# Reading a Binding Interface Through Single Replacements: A MoaD/ThiS Family Protein

An arginine stands out on this target. It sits on a β-strand at the edge of an otherwise greasy face, so a binder must satisfy a positive charge and bury hydrophobic side chains almost side by side. The target is a MoaD/ThiS family protein from Candidatus Lokiarchaeota, and the binder is an 85-residue minibinder.

Target sequence: MKEMNSITIELRIFANLRDILGFKITKLDITKGSTIRDLLFYIRDNFSAGADFIQNVLDSTGEKMLPYVKILINGRILMGSNLLKTEINEENSVIAIFPPVGGG

Starting binder: SDEEIEEYLRYLAQFSDDTIREVNEALDAIAKDPEFYRKRLKSIDEGSPIYQGAELVLFIYEKQPEEFLELRDAFRERVRERFGQ

Here is the predicted structure of the unmutated complex.
């Protein structure tokens, strides 16, 4: 049952994160106003490969994105020291997570 | 915005020289005919750097087409500076 303060978002997963999580796109119900950090921890806790996922996205403290991991909301790139505190408030937001580019 | 463009350029700067040229071509191809480019992409190895770069710029095109055009122009300049003239 979806709570009255929940929103549905679309999560798009790219590159080697797809191999880790086993999917490319899924829909999630999250609490309206959840931060990006909250979303990442939700993925950690609610998917079987969540522990592997989080190690590829956040540092060991959970306070910083790993270098070259990028997150976009509706095609706009998040940046700055507070990007993990960015709130997700809109129904049907599309959140994309890109890992570092594998080398040449 | 200029700040967002620089963030995209930092991400794209991870690529090898060959892949950077391929992403530059992808930006132009997507601007001309994104659906045709999506079909071409299906034949590219999903594990390749160009596949990852193409998916990023296609996502930006899909959601933020004006930002995509700014990125295309900025990336073209970055390529010109990096590979000469």
């Amino acid at each position: 049952m979806k709570e009255m303060n929940s929103i549905t978002i679309e999560l798009r997963i790219f590159a080697n994160l797809r191999d880790i999580l086993g999917f490319k796109i899924t829909k999630l119900d999250i609490t309206k106003g959840s931060t990006i950090r909250d979303l990442l921890f939700y993925i950690r806790d609610n998917f079987s490969a969540g522990a592997d996922f989080i190690q590829n996205v956040l540092d060991s403290t959970g306070e910083k994105m790993l270098p070259y991991v990028k997150i976009l909301i509706n095609g706009r790139i998040l940046m700055g020291s507070n990007l993990l505190k960015t709130e997700i408030n809109e129904e049907n937001s599309v959140i994309a997570i890109f890992p570092p580019v594998g080398g040449g | 915005s200029d700040e967002e463009i620089e963030e995209y350029l930092r991400y794209l700067a991870q690529f090898s020289d060959d892949t950077i040229r391929e992403v530059n071509e992808a930006l132009d191809a997507i601007a001309k005919d994104p659906e045709f480019y999506r079909k071409r992409l299906k034949s590219i190895d999903e594990g390749s750097p160009i596949y990852q770069g193409a998916e990023l710029v296609l996502f930006i095109y899909e959601k933020q087409p004006e930002e995509f055009l700014e990125l295309r122009d900025a990336f073209r300049e970055r390529v010109r500076e990096r590979f000469g003239q």

The arginine is the target's Arg12. Near it lie the target's Leu72, Val94, Ala96 and Phe98 on strands, the loop residues Asn74 to Ile77, and a second loop from Pro99 to Gly102. Further positive charges come from Arg18, Lys24, Lys70 and Arg76. The binder covers this site mainly with helix 1 and helix 4.

Everything below, structures and outcomes alike, is computed by models; nothing has been measured. Each trial alters the best design so far, which changes only when a trial improves on it.

## Beside Arg12 and Arg76

The first trial is K63L, on the binder's helix 4. Predicted affinity improves over the starting design, so Leu63 is carried forward. Lys63 packs on the target's Asn74, Gly75 and Val94 but holds its positive charge close to Arg12. Leu63 keeps all three packing contacts without that charge, and relief from repulsion is the likely reason for the gain.

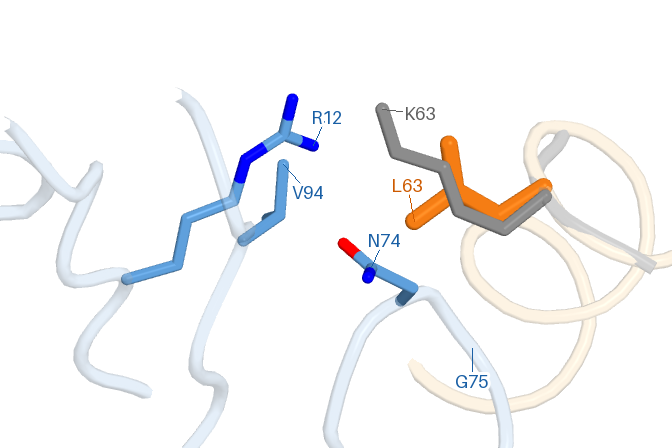
K63L in close-up, with the old side chain in gray, the new one in orange and the target's Arg12, Asn74, Gly75 and Val94 in blue. These views use one predicted model apiece and draw its polar contacts as dashes; the description keeps to bonds found in a majority of the models.

The next trial is E67L, on the binder's helix 5. Binding to the target drops, per model, and the best design so far stands. Glu67 only grazes the target's Arg76, and Leu67 only grazes Gly75. Losing a negative charge near an arginine may contribute. Elsewhere, binder residues Glu3, Glu4 and Leu56 each give up a packing contact, with the target's Met79, Ile77 and Leu72 respectively.

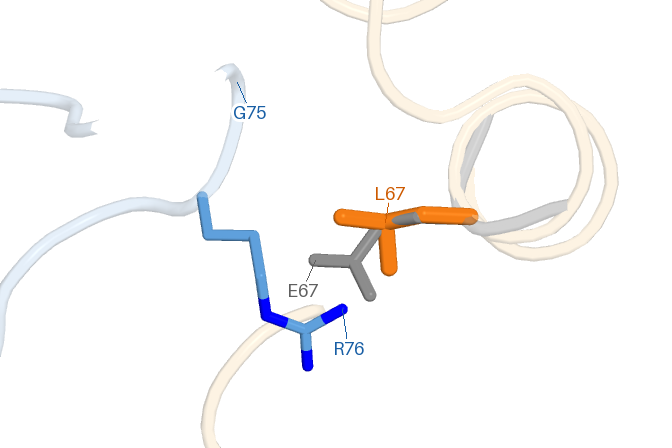
E67L in close-up, with the target's Gly75 and Arg76.

## The strand face at Leu72 and Phe98

L56M/E67Q pairs a helix 4 replacement with one on helix 5. Modelled binding deteriorates versus the best design so far, which is kept. Leu56 packs on the target's Leu72 and Phe98; Met56 keeps Phe98 but trades Leu72 for Lys70. Gln67 stays at the margin, near Gly75 and Arg76. The binder's Tyr11 also loses its hydrogen bond to the backbone of the target's Pro99. The pair alone cannot say which replacement matters more.

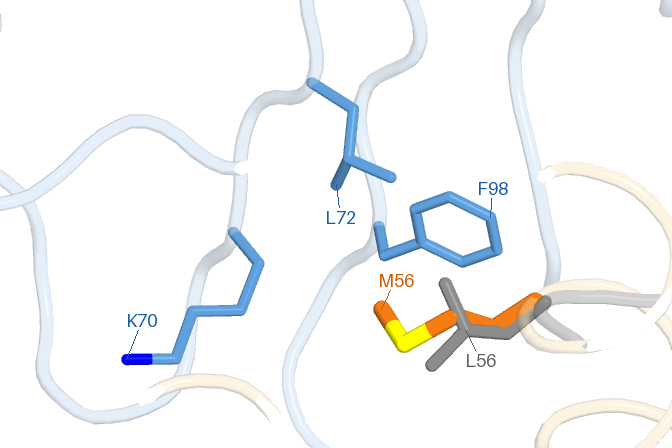
L56M in close-up, with the target's Lys70, Leu72 and Phe98.

E7Q/F59R changes helix 1 and helix 4 together. The change badly hurts predicted binding, and neither replacement is kept. Glu7 forms a salt bridge with the target's Lys70, while Phe59 fills the space among Arg12, Leu72, Gly75, Val94 and Ala96. The model no longer places the binder with confidence, so new contacts cannot be read. A likely problem is charge: one replacement removes a negative partner for Lys70, and the other brings a positive group towards Arg12.

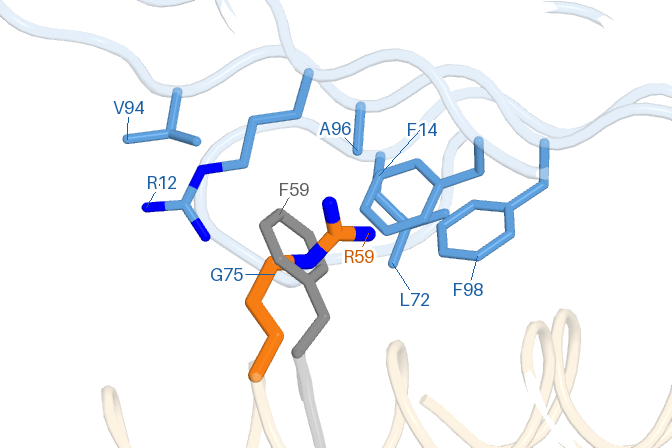
F59R laid onto the earlier design's pose, with the target's Arg12, Phe14, Leu72, Gly75, Val94, Ala96 and Phe98.

## The loop at Val101

F15I alters a binder loop residue just after helix 1. Predicted affinity is much diminished versus the best design so far, which remains in place. Yet Ile15 still packs on the target's Val101, as Phe15 does, and the binder's Pro49 and Gln52 gain contacts with the same loop. The contacts do not explain this large loss.

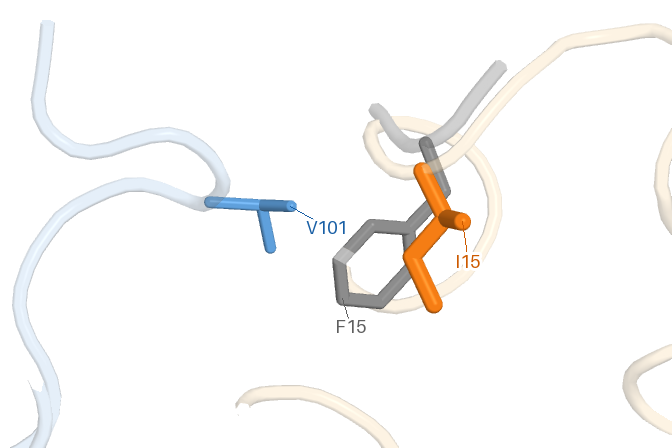
F15I in close-up, with the target's Val101.

E4T/F15M returns to that position and adds a helix 1 replacement. Binding holds about steady, per model, and the best design so far is left unchanged. Glu4 makes a salt bridge with the target's Arg76 and packs on Ile77 and Met79; Thr4 merely skims the last two. Met15 touches Val101 only lightly. In partial exchange, perhaps, the binder's Gln64 gains a hydrogen bond to Arg76, and Gln52 gains contacts with Pro100 and Val101. Since Met15 is tolerated here, loss of the aromatic ring alone is a poor explanation for the F15I result.

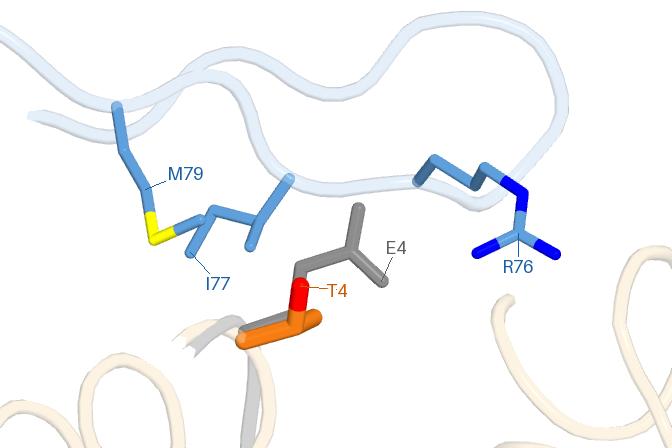
E4T in close-up, with the target's Arg76, Ile77 and Met79.

## Helix 1 and helix 4 across the strands

E4D/F59Y makes two conservative-looking replacements. Predicted binding deteriorates sharply versus the best design so far, and both are dropped. Asp4 keeps the negative charge of Glu4 on a shorter side chain, while Tyr59 adds a hydroxyl to a ring surrounded largely by the target's Leu72, Val94 and Ala96. That polar group may be unwelcome there, but the pose is too uncertain to show what happens, and the two effects cannot be separated.

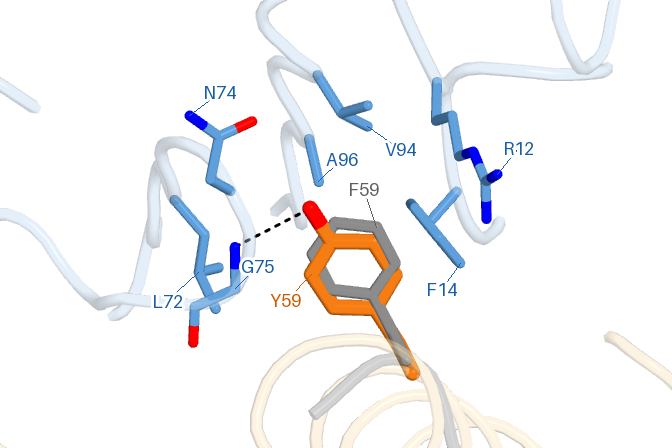
F59Y in close-up, with the target's Arg12, Phe14, Leu72, Asn74, Gly75, Val94 and Ala96.

E7Y/E55V replaces one glutamate on each of the two helices. The change strongly hurts binding, according to the model, so both glutamates stay. Glu7 pairs with the target's Lys70, and Glu55 with Arg18 while also packing on Phe14. Both replacements are uncharged, so two basic target residues probably lose their partners. Again the complex is not placed reliably enough to read new contacts.

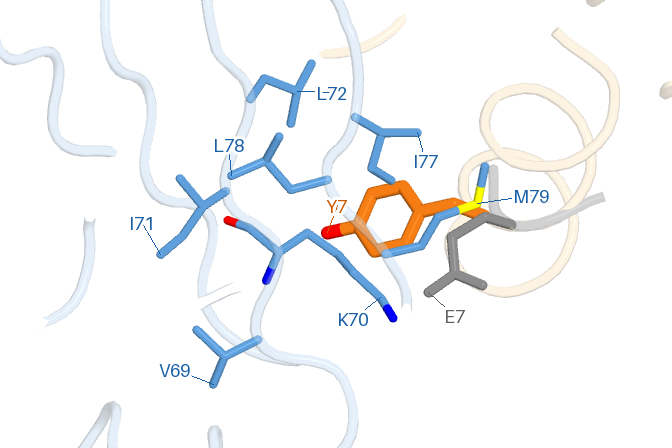
E7Y laid onto the earlier design's pose, with the target's Val69, Lys70, Ile71, Leu72, Ile77, Leu78 and Met79.

L56M now appears alone. Predicted affinity is far lower than that of the best design so far, and Leu56 is retained. Met56 again packs on the target's Lys70 and Phe98 rather than Leu72 and Phe98. This time the binder's Tyr8 loses Leu72, Tyr11 loses its hydrogen bond to the backbone of Pro99, and Glu46 loses its salt bridge with Lys24. Methionine is also hydrophobic, so the damage seems to lie in this wider disturbance rather than in polarity.

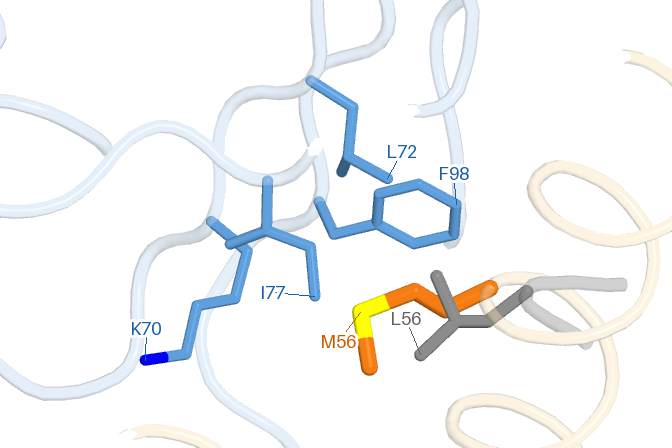
L56M in close-up, with the target's Lys70, Leu72, Ile77 and Phe98.

## Loop contacts and a distant helix

F15Y/L63Y places a tyrosine at each of two positions. Binding to the target drops steeply, per model, and neither is carried forward. Tyr15 still packs on the target's Val101. Tyr63 gains a hydrogen bond to Arg12 and keeps Asn74 and Val94 but loses Gly75, while the binder's Tyr8 loses Leu72. The new hydrogen bond evidently does not offset the other changes, whose shares remain unknown.

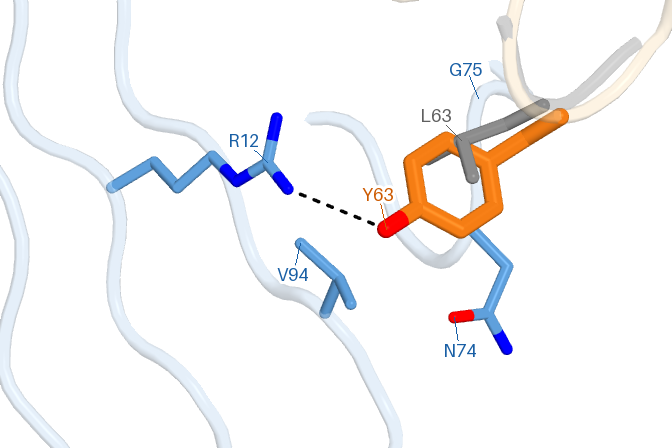
L63Y in close-up, with the target's Arg12, Asn74, Gly75 and Val94.

S43G lies on the binder's helix 3. Modelled binding is far worse than in the best design so far, so Ser43 stays. Neither residue has a steady contact with the target, so the interface offers no explanation. Glycine loosens helices in general, and an effect on the binder's own fold is possible.

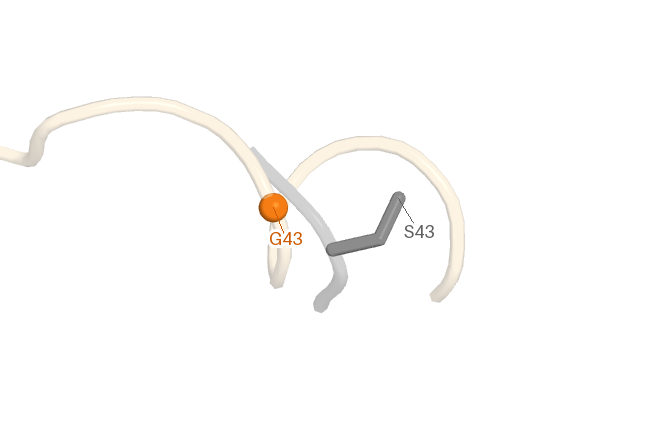
S43G in close-up, with no target residue near enough to be drawn.

L63H tests helix 4 beside Arg12 once more. The change greatly hurts predicted binding, and Leu63 is kept. His63 packs on the same target residues as Leu63: Asn74, Gly75 and Val94. The difference is therefore more likely one of character than of reach, since histidine is polar and can carry a positive charge near Arg12.

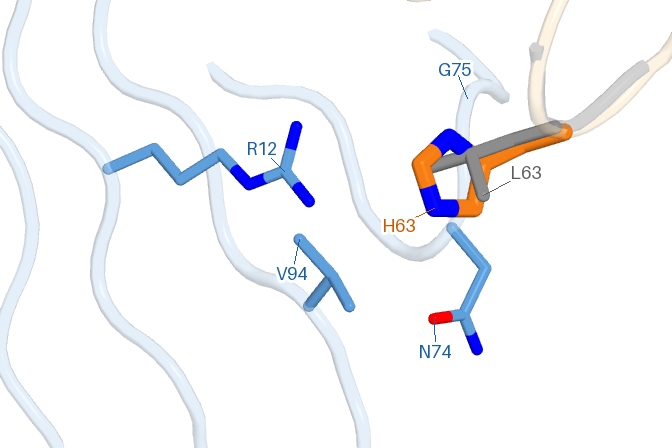
L63H in close-up, with the target's Arg12, Asn74, Gly75 and Val94.

## Leu72 and its neighbors

Y8L/F59L exchanges two aromatic residues for leucines. Predicted affinity improves over the best design so far, and both replacements are carried forward. Tyr8 packs on the target's Leu72 and Ile77 and hydrogen-bonds to the backbone of Gly75 and Ile77; Leu8 keeps only the Ile77 packing. Leu59 holds Arg12 and Leu72 and adds Phe98, but gives up Gly75, Val94 and Ala96. The binder's Ile60 now packs on Leu72. Compact hydrophobic side chains seem to suit this face, though the pair does not show which leucine helps.

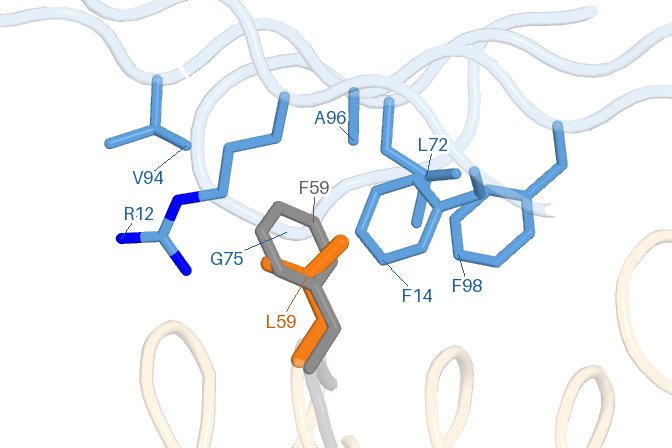
F59L in close-up, with the target's Arg12, Phe14, Leu72, Gly75, Val94, Ala96 and Phe98.

N24G/L56M joins a helix 2 replacement to a familiar one on helix 4. Binding falls, per model, and the new best design stays as it is. Position 24 has no steady target contact either way. Met56 now keeps both Leu72 and Phe98, yet the binder's Tyr11 and Gln14 lose hydrogen bonds to the backbone of the target's Pro99 and Val101, and Glu46 loses its salt bridge with Lys24. Those losses may outweigh the packing that Gln52 and Pro49 gain.

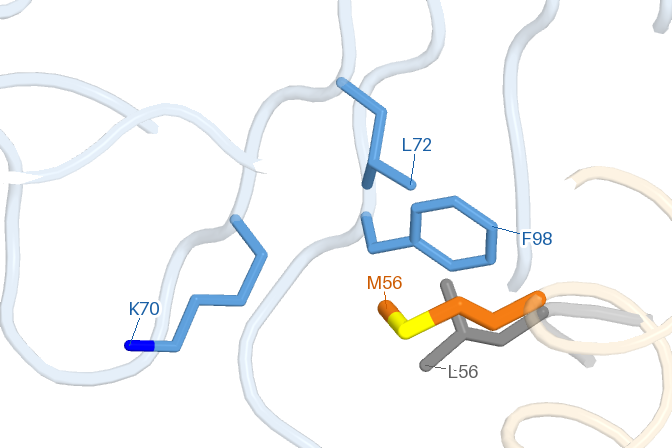
L56M in close-up, with the target's Lys70, Leu72 and Phe98.

## From Arg18 to Pro99

Y51H sits on the binder's helix 4, near the rim. Modelled binding holds about level with the best design so far, and Tyr51 remains. Both side chains only brush the target's Arg18, which fits the small effect.

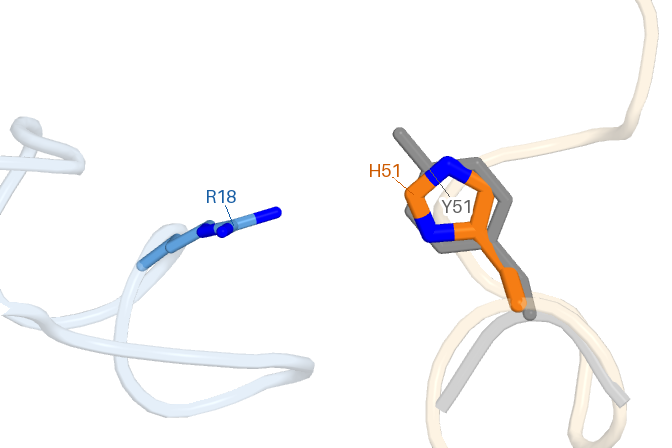
Y51H in close-up, with the target's Arg18.

Y11V/E55D again touches both main helices. The change severely hurts predicted binding, and neither replacement is adopted. Tyr11 packs on the target's Lys70 and Val101 and hydrogen-bonds to the backbone of Pro99. Val11 packs on Lys70 and Phe98 but cannot make that side-chain hydrogen bond, a probable cost. Asp55 keeps both the salt bridge with Arg18 and the packing on Phe14. Nearby, the binder's Leu59 loses Leu72 and Phe98. The pairing still prevents a firm division of blame.

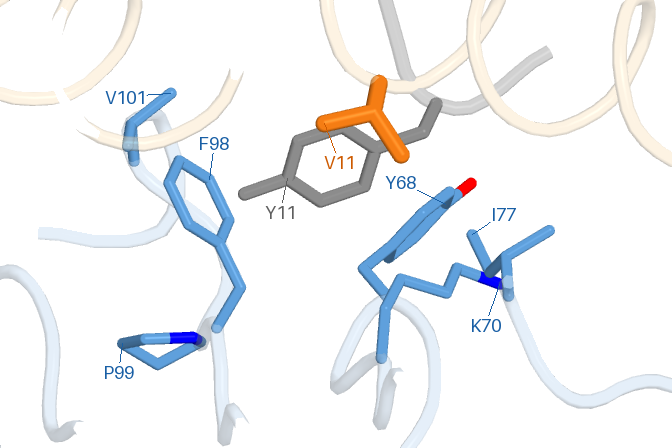
Y11V in close-up, with the target's Tyr68, Lys70, Ile77, Phe98, Pro99 and Val101.

The overall best design carries K63L/Y8L/F59L, and its predicted affinity is far better than the starting design's.

Final binder: SDEEIEELLRYLAQFSDDTIREVNEALDAIAKDPEFYRKRLKSIDEGSPIYQGAELVLLIYELQPEEFLELRDAFRERVRERFGQ

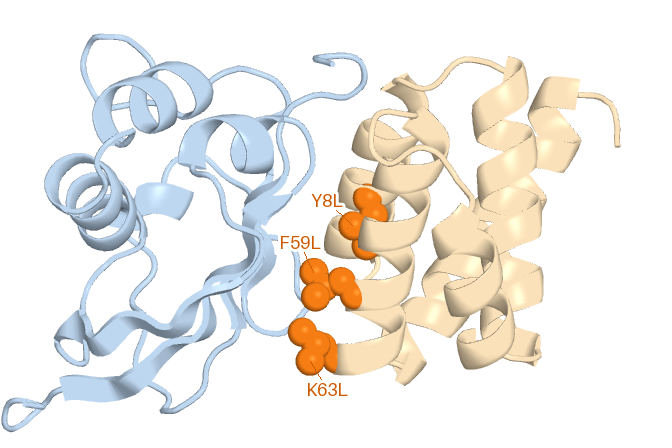
The whole final complex, with the target in pale blue, the binder in pale orange and the side chains that differ from the start as orange spheres.

## What this target wants from a binder

The predictions favor a hydrophobic core ringed by negative charge. On helix 4, position 56 prefers leucine to methionine in every trial of it, and position 59 accepts leucine, while arginine and tyrosine there appear only in failing pairs. Position 63, beside Arg12, favors leucine over lysine and histidine; tyrosine also fares badly, though only in company. On helix 1, leucine at position 8 is compatible with the best result.

Around this core, the target's basic residues call for acids: Glu7 for Lys70, Glu46 for Lys24, Glu55 for Arg18 and Glu62 for Arg12. The support comes from the contacts and, for Glu7 and Glu55, from paired trials that do not isolate either. Glu4 faces Arg76 but looks less essential, since threonine is tolerated alongside Met15. Tyr11 and Gln52 are worth keeping for their hydrogen bonds to the backbone of Pro99, as is Gln14 for its bond to that of Val101.

What to avoid is positive charge near Arg12 and polar groups pushed against the strand face. Position 15 calls for caution: it meets Val101, and its preferences do not follow simply from contacts. Ser43 is a reminder that a residue far from the target can still matter to the prediction.